# Reshaping a nanobody against a protein adenylyltransferase

The target was a protein adenylyltransferase.

Target sequence: MQLKKIKEILKKHENELREKFGIREIMIFGSTVRGEATEKSDVDILAEFEKDISLLDLVKAELYISRLLGIKVDLIPKEDLREELKDRILREAVPI

Starting nanobody, numbered sequentially along the chain: EVQLVESGGGLVQAGGSLRLFCAASGFTVSNYDMAWLRQAPGKRREWVALIASSGELLYAKSVKDRFTISRDNAKNTVSLQMNSLKPEDTAIYFCAKGRNRNGDGSISWGQGTQVTVSS

All structures and binding effects described here were computed, and none was measured.

## 1. N102T/G103S

With N102T/G103S, two neighbouring changes in CDR3, predicted affinity rose. The binder's N102 had only grazed target D52, whereas T102 hydrogen-bonded to that loop residue through both backbone and side chain. Position 103 had no steady partner as either glycine or serine. A hydroxyl is a good donor to a carboxylate, so the threonine offered a plausible explanation, although the changes were not tested apart. This design became the parent.

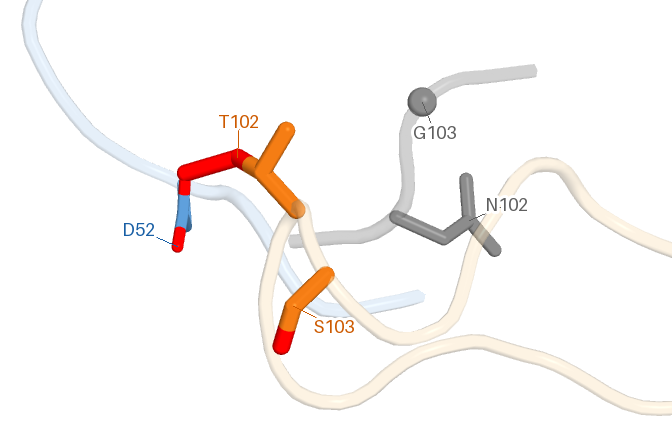
N102T/G103S beside target D52, with old side chains in gray, new ones in orange and target residues in blue. Throughout, dashed lines are the polar contacts of just the one model drawn; only those that persist from model to model count as bonds in the text.

## 2. D104Y

The CDR3 change D104Y raised predicted affinity sharply and was carried forward. Aspartate had made no lasting contact. Tyrosine packed against target F29, D44, I76 and I89, hydrogen-bonded to D44, and paired its backbone with that of target R82. The site appeared well matched to a phenol, offering nonpolar walls for the ring and a carboxylate for the hydroxyl.

Other parts of the loop engaged too: binder R99 settled against target L55 and L58, and binder R101 formed a salt bridge with target E62.

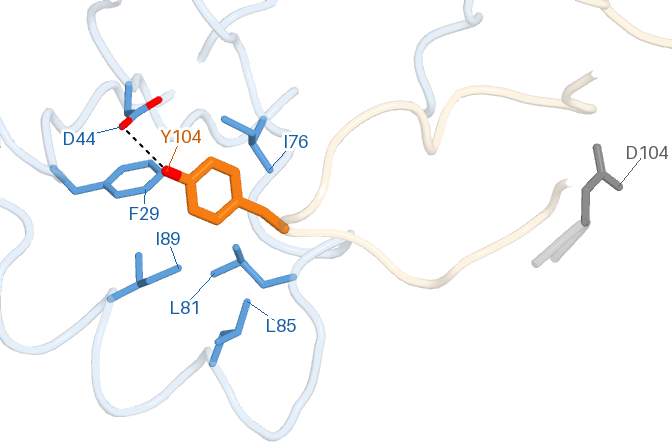
D104Y among target F29, D44, I76, L81, L85 and I89, with the old binder laid onto the new pose.

## 3. M34I/Y104D/I107L

Predicted affinity fell with M34I/Y104D/I107L, and the parent was kept. Restoring aspartate erased the contacts of binder Y104, and its neighbour S103 lost a backbone hydrogen bond to target R82. In CDR1, position 34 gave up a marginal contact with target L55, while L107 in CDR3 began to pack against that residue. Given the previous result, removal of the tyrosine was the likeliest cause.

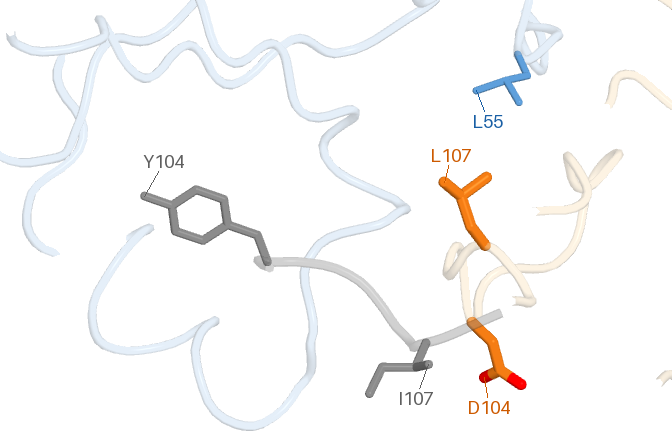
Y104D and I107L with target L55, the old binder superimposed on the new pose.

## 4. A35Y/S103D/S106F

Combining A35Y/S103D/S106F brought a steep fall in predicted affinity, and none of the changes was retained. In CDR1, Y35 packed against target L55, which alanine had scarcely reached. In CDR3, D103 preserved the backbone bond to target R82, and F106 merely brushed target D80 and R82, as serine had.

Elsewhere, binder D33 lost its hydrogen bond to the backbone of target L56, and binder R99 its packing against target I53. Added bulk may have displaced these residues, but no single change could be blamed.

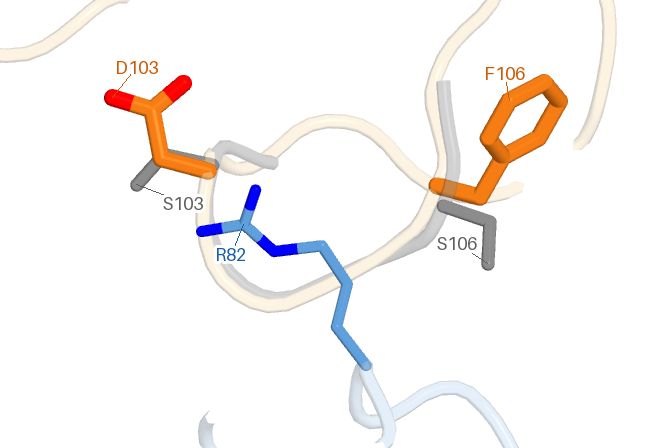
S103D and S106F near target R82.

## 5. M34D

M34D, in CDR1, lowered predicted affinity greatly and was discarded. Methionine had made only glancing contact with target L55, and aspartate made no steady contact. The notable losses lay in CDR3, where R99 gave up its hydrogen bond to the backbone of target I53 and its packing against target L58, and Y104 its hydrogen bond to target D44. Residue 34 usually points into a nanobody's core, so a buried charge may have disturbed the support for the binding loops.

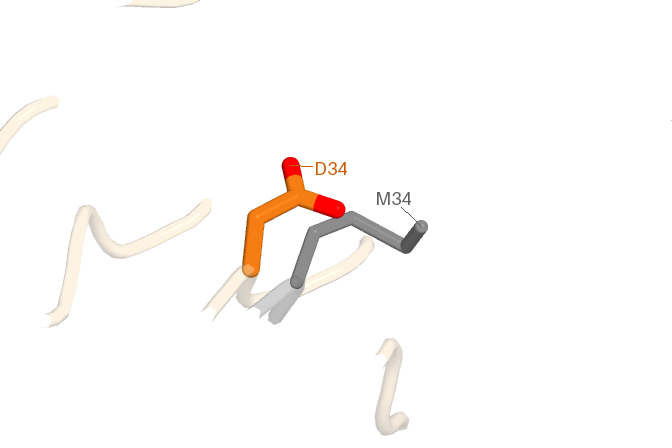
M34D, with no target residue near enough to be drawn.

## 6. D33G

After D33G, also in CDR1, predicted affinity fell, leaving the parent in place. The aspartate had packed against target L55 and hydrogen-bonded to the backbone of both L55 and L56. Glycine kept only a faint contact with L55, and new packing between binder R44 and target D42 did not compensate. Backbone amides at the start of a helix are natural partners for a carboxylate, which suggested that D33 capped this target helix.

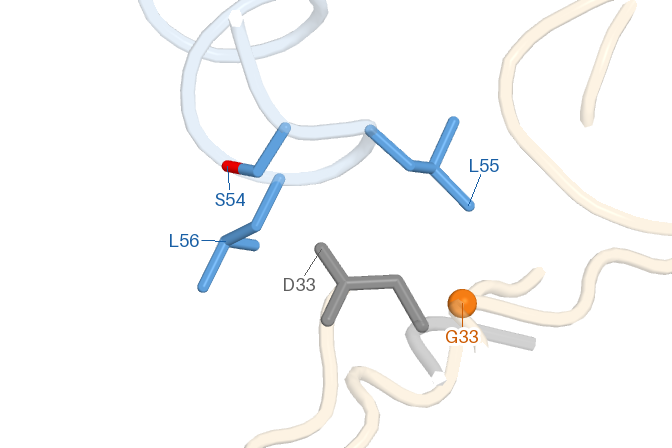
D33G beside target S54, L55 and L56.

## 7. L50M/E56L

The CDR2 pair L50M/E56L caused a large drop in predicted affinity and was not kept. Binder M50 still touched target L55 and V59, but no longer L56. Leucine at binder position 56 could not replace the glutamate's salt bridge to target K60, and it hardly reached target L56. Binder D33 also lost its bond to the backbone of that residue. The missing charge pair or a poorer fit of the unbranched methionine could have been responsible.

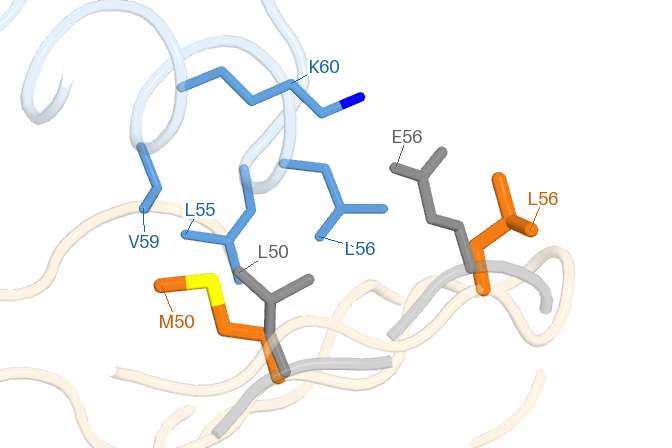
L50M/E56L with target L55, L56, V59 and K60.

## 8. G98Y

Predicted affinity fell sharply with G98Y, near the base of CDR3, so glycine stayed. Despite its size, tyrosine made no more than the slight contact with target L55 that glycine had made. Binder S103, meanwhile, lost its backbone hydrogen bond to target R82. The contacts explained little of so large an effect; the loop may have needed glycine's small size or conformational freedom.

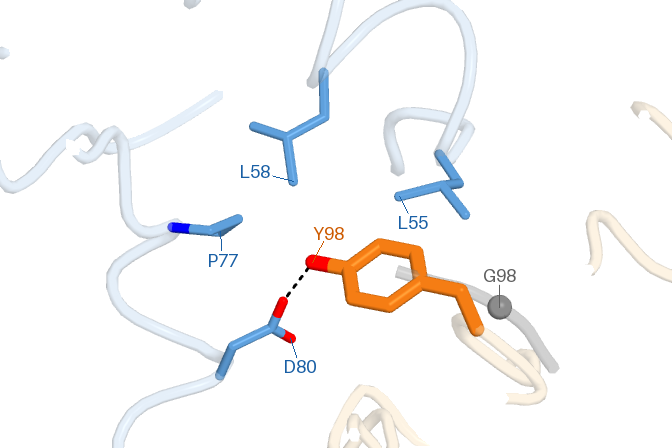
G98Y with target L55, L58, P77 and D80.

## 9. L50N

L50N, in CDR2, sent predicted affinity far below that of the parent and was set aside. Leucine had spanned target L55, L56 and V59, while asparagine reached only L55. The binder's framework residue W47 came away from target V59 and L63, and binder D33 lost its bond to the backbone of target L56. New contacts from binder T102 and S106 to target D74 and D80, respectively, did not make up the difference. A polar amide seemed ill suited to this hydrophobic helix face.

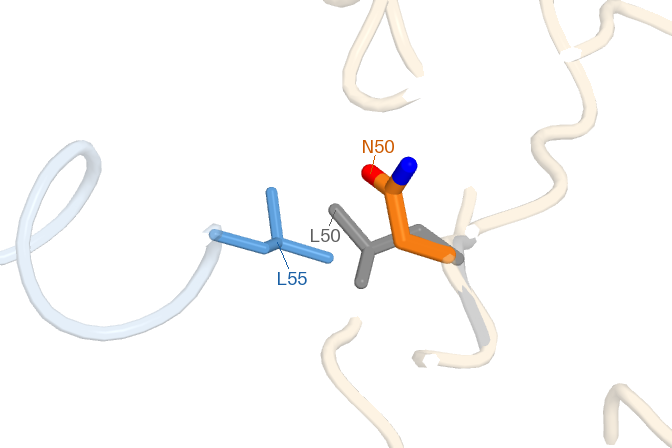
L50N beside target L55, with the old binder laid onto the new pose.

## 10. Y104F

Although Y104F removed only a hydroxyl from CDR3, predicted affinity fell steeply, and the parent stood. Phenylalanine left the tyrosine's site for target F49, I53 and P77, and the binding pose shifted. Binder R99 lost its hold on target I53 and L55. An aromatic ring alone was apparently insufficient: the hydrogen bond to target D44 probably helped to seat the ring, and with it the loop.

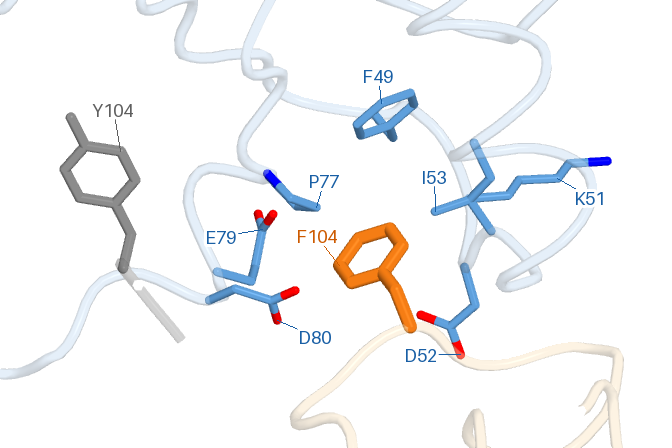
Y104F with target residues including F49, I53 and P77, the old binder superimposed on the new pose.

## 11. Y104L

A large fall in predicted affinity followed Y104L, and tyrosine was again retained. Leucine found no steady contact in place of those with target F29, D44, I76, R82 and I89. The pose shifted, and binder R99 stopped packing against target I53, L55 and L58. Leucine is hydrophobic, but it lacks the reach, flat face and hydroxyl that this site seemed to reward.

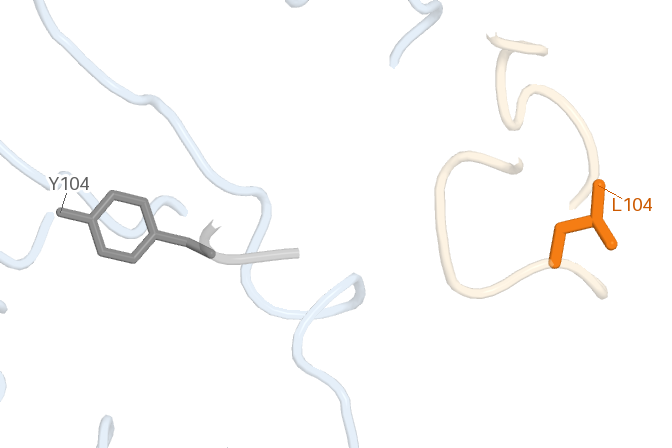
Y104L, with the old binder laid onto the new pose and no target residue close enough to be drawn.

## 12. A52F

The CDR2 change A52F lowered predicted affinity markedly and was dropped. Alanine had rested against target L56, and phenylalanine added contact with target L55. However, binder D33 lost its hydrogen bonds to the backbone of both leucines, and binder E56 lost its salt bridge to target K60. The ring probably acted as a wedge, gaining nonpolar contact while holding polar partners apart.

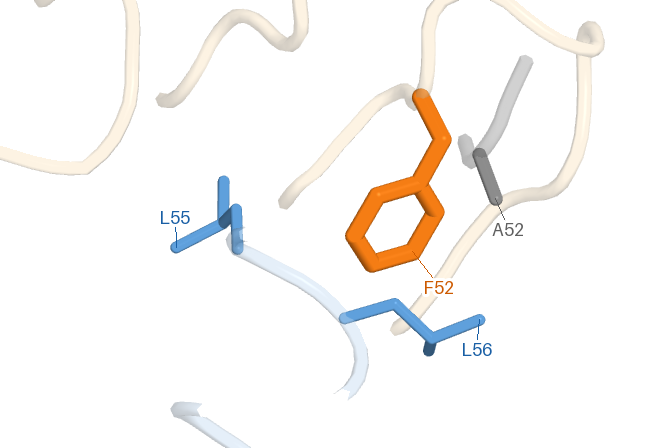
A52F against target L55 and L56.

## 13. L50I/A52S/R101H

Predicted affinity rose with L50I/A52S/R101H, and this design became the parent. In CDR2, I50 held target L55 and V59 but released L56, which S52 continued to touch as alanine had. In CDR3, R101 had packed against target L58 and formed a salt bridge with target E62. Histidine kept E62 as a hydrogen-bond partner and spread its packing across target L55, L58 and V59. Binder T102 also gained contact with target I76.

The compact ring may have fitted the helix better than arginine, though its contribution was not separated from those of the CDR2 changes.

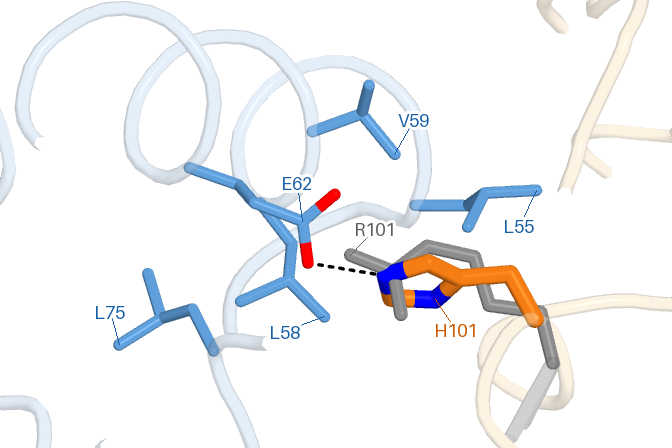
R101H among target L55, L58, V59, E62 and L75.

## 14. A35F/G105Y

With A35F/G105Y, predicted affinity fell far below that of the new parent, and neither change was kept. Both rings turned marginal contacts into packing, F35 in CDR1 against target L55, and Y105 in CDR3 against target I76, P77 and D80. In exchange, binder S52 left target L56, binder H101 left target V59, and binder R99 lost a salt bridge to target D52. One or both rings may have crowded an already close fit.

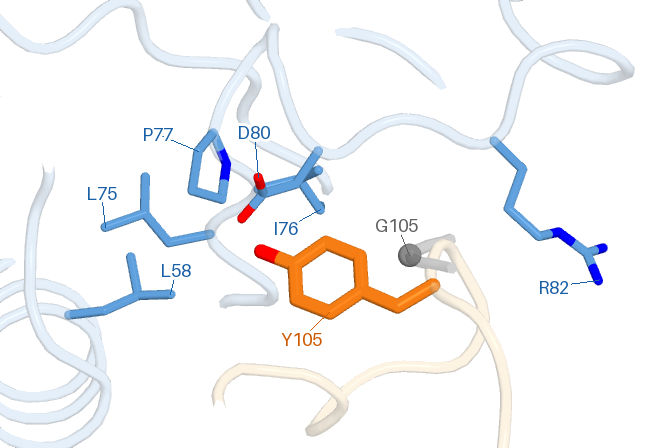
G105Y with target L58, L75, I76, P77, D80 and R82.

## 15. G98Y

Repeated on the current parent, G98Y lowered predicted affinity and was not adopted. Position 98 again only skimmed target L55 with either residue. Binder T102 gained packing against target D74, while binder R99 lost its salt bridge to target D52. The penalty was less severe than before, but was again consistent with an indirect effect on the shape of CDR3.

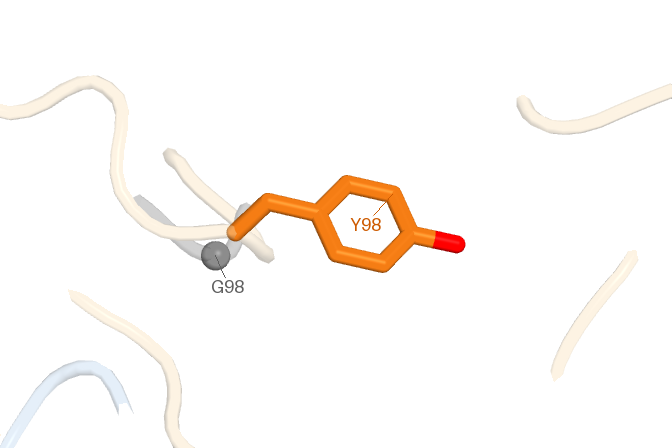
G98Y, with no target residue within drawing distance.

## 16. M34I

On its own, M34I left predicted affinity essentially unchanged, and the parent was retained. Neither side chain at this CDR1 position made steady contact with the target. Binder I107 gained packing against target R82, and binder R99 lost its salt bridge to target D52. Tolerance of isoleucine but not aspartate fitted a hydrophobic role within the nanobody, and made M34I an unlikely cause of the fall in design 3.

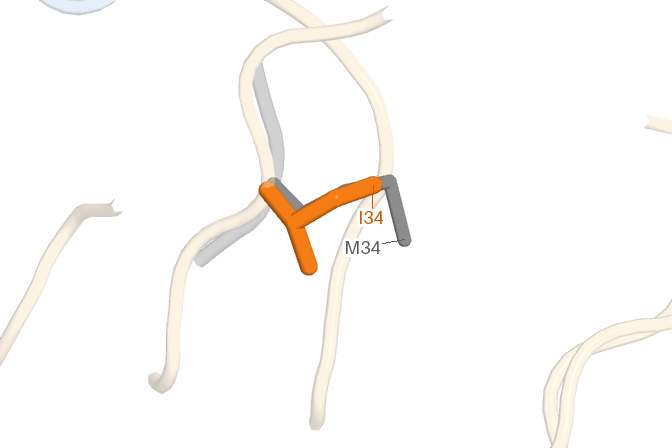
M34I, with no target residue close enough to appear.

## 17. Y104A

Y104A produced a steep fall in predicted affinity and was discarded. Alanine kept none of the tyrosine's packing or hydrogen bonds, even the backbone bond to target R82 that it was chemically able to make. Along CDR3, R99 came away from target I53, and H101 from target L55 and V59. The tyrosine side chain thus appeared to anchor much of the loop.

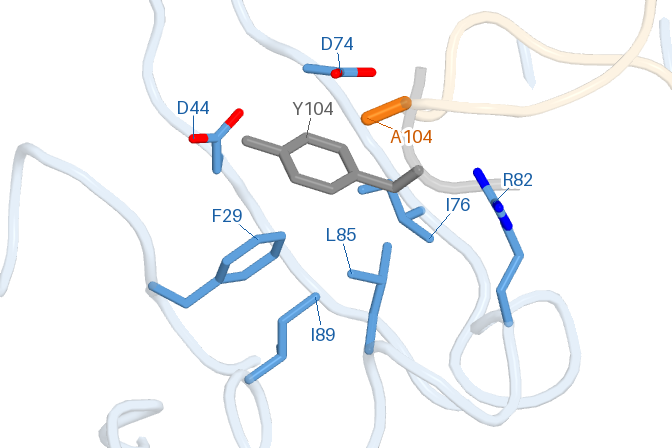
Y104A with target F29, D44, D74, I76, R82, L85 and I89.

## What the predictions favored

Design 13 was the best overall. It carried L50I/A52S/R101H/N102T/G103S/D104Y, its interface was modelled with confidence, and its predicted affinity was far above that of the starting nanobody.

Final sequence: EVQLVESGGGLVQAGGSLRLFCAASGFTVSNYDMAWLRQAPGKRREWVAIISSSGELLYAKSVKDRFTISRDNAKNTVSLQMNSLKPEDTAIYFCAKGRNHTSYGSISWGQGTQVTVSS

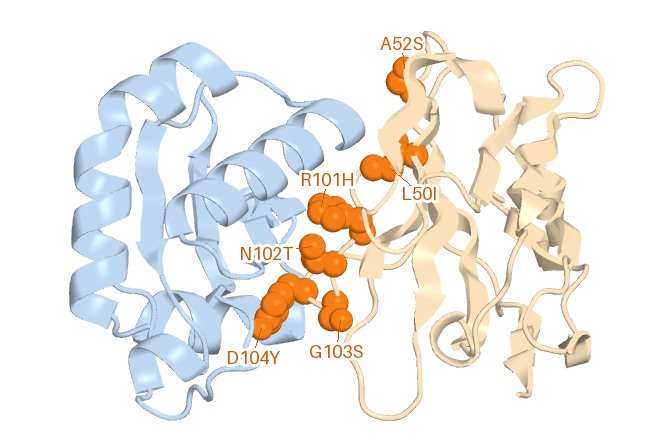
The final complex, with the target in pale blue, the binder in pale orange and side chains that differ from the start as orange spheres.

Most clearly, the predictions favored tyrosine at binder position 104, with its ring against target F29, I76 and I89 and a hydrogen bond to target D44. Phenylalanine, leucine, alanine and aspartate were all poorer. Nearby, binder R99 bonded to the backbone of target I53 and paired with the acidic target residues D52, E79 and D80, although it was never varied.

The target helix from L55 to L63 was best met by moderately sized side chains: a branched hydrophobic residue at binder position 50, a small one at 52 and aspartate at 33 for the helix backbone. The best design also placed binder E56 opposite target K60, H101 opposite target E62 and T102 against target I76, positions varied only in combination. Among the untested residues, binder W47 and L58 covered target V59 and L63, binder R44 formed salt bridges with target D42, D44 and D74, and binder E46 formed one with target K72.

The predictions disfavored aspartate at binder position 34, asparagine at 50 and aromatic bulk at 52 or 98, as well as the combinations that put rings at 35, 105 or 106. They rewarded extra packing when it left the surrounding hydrogen bonds and charge pairs largely intact.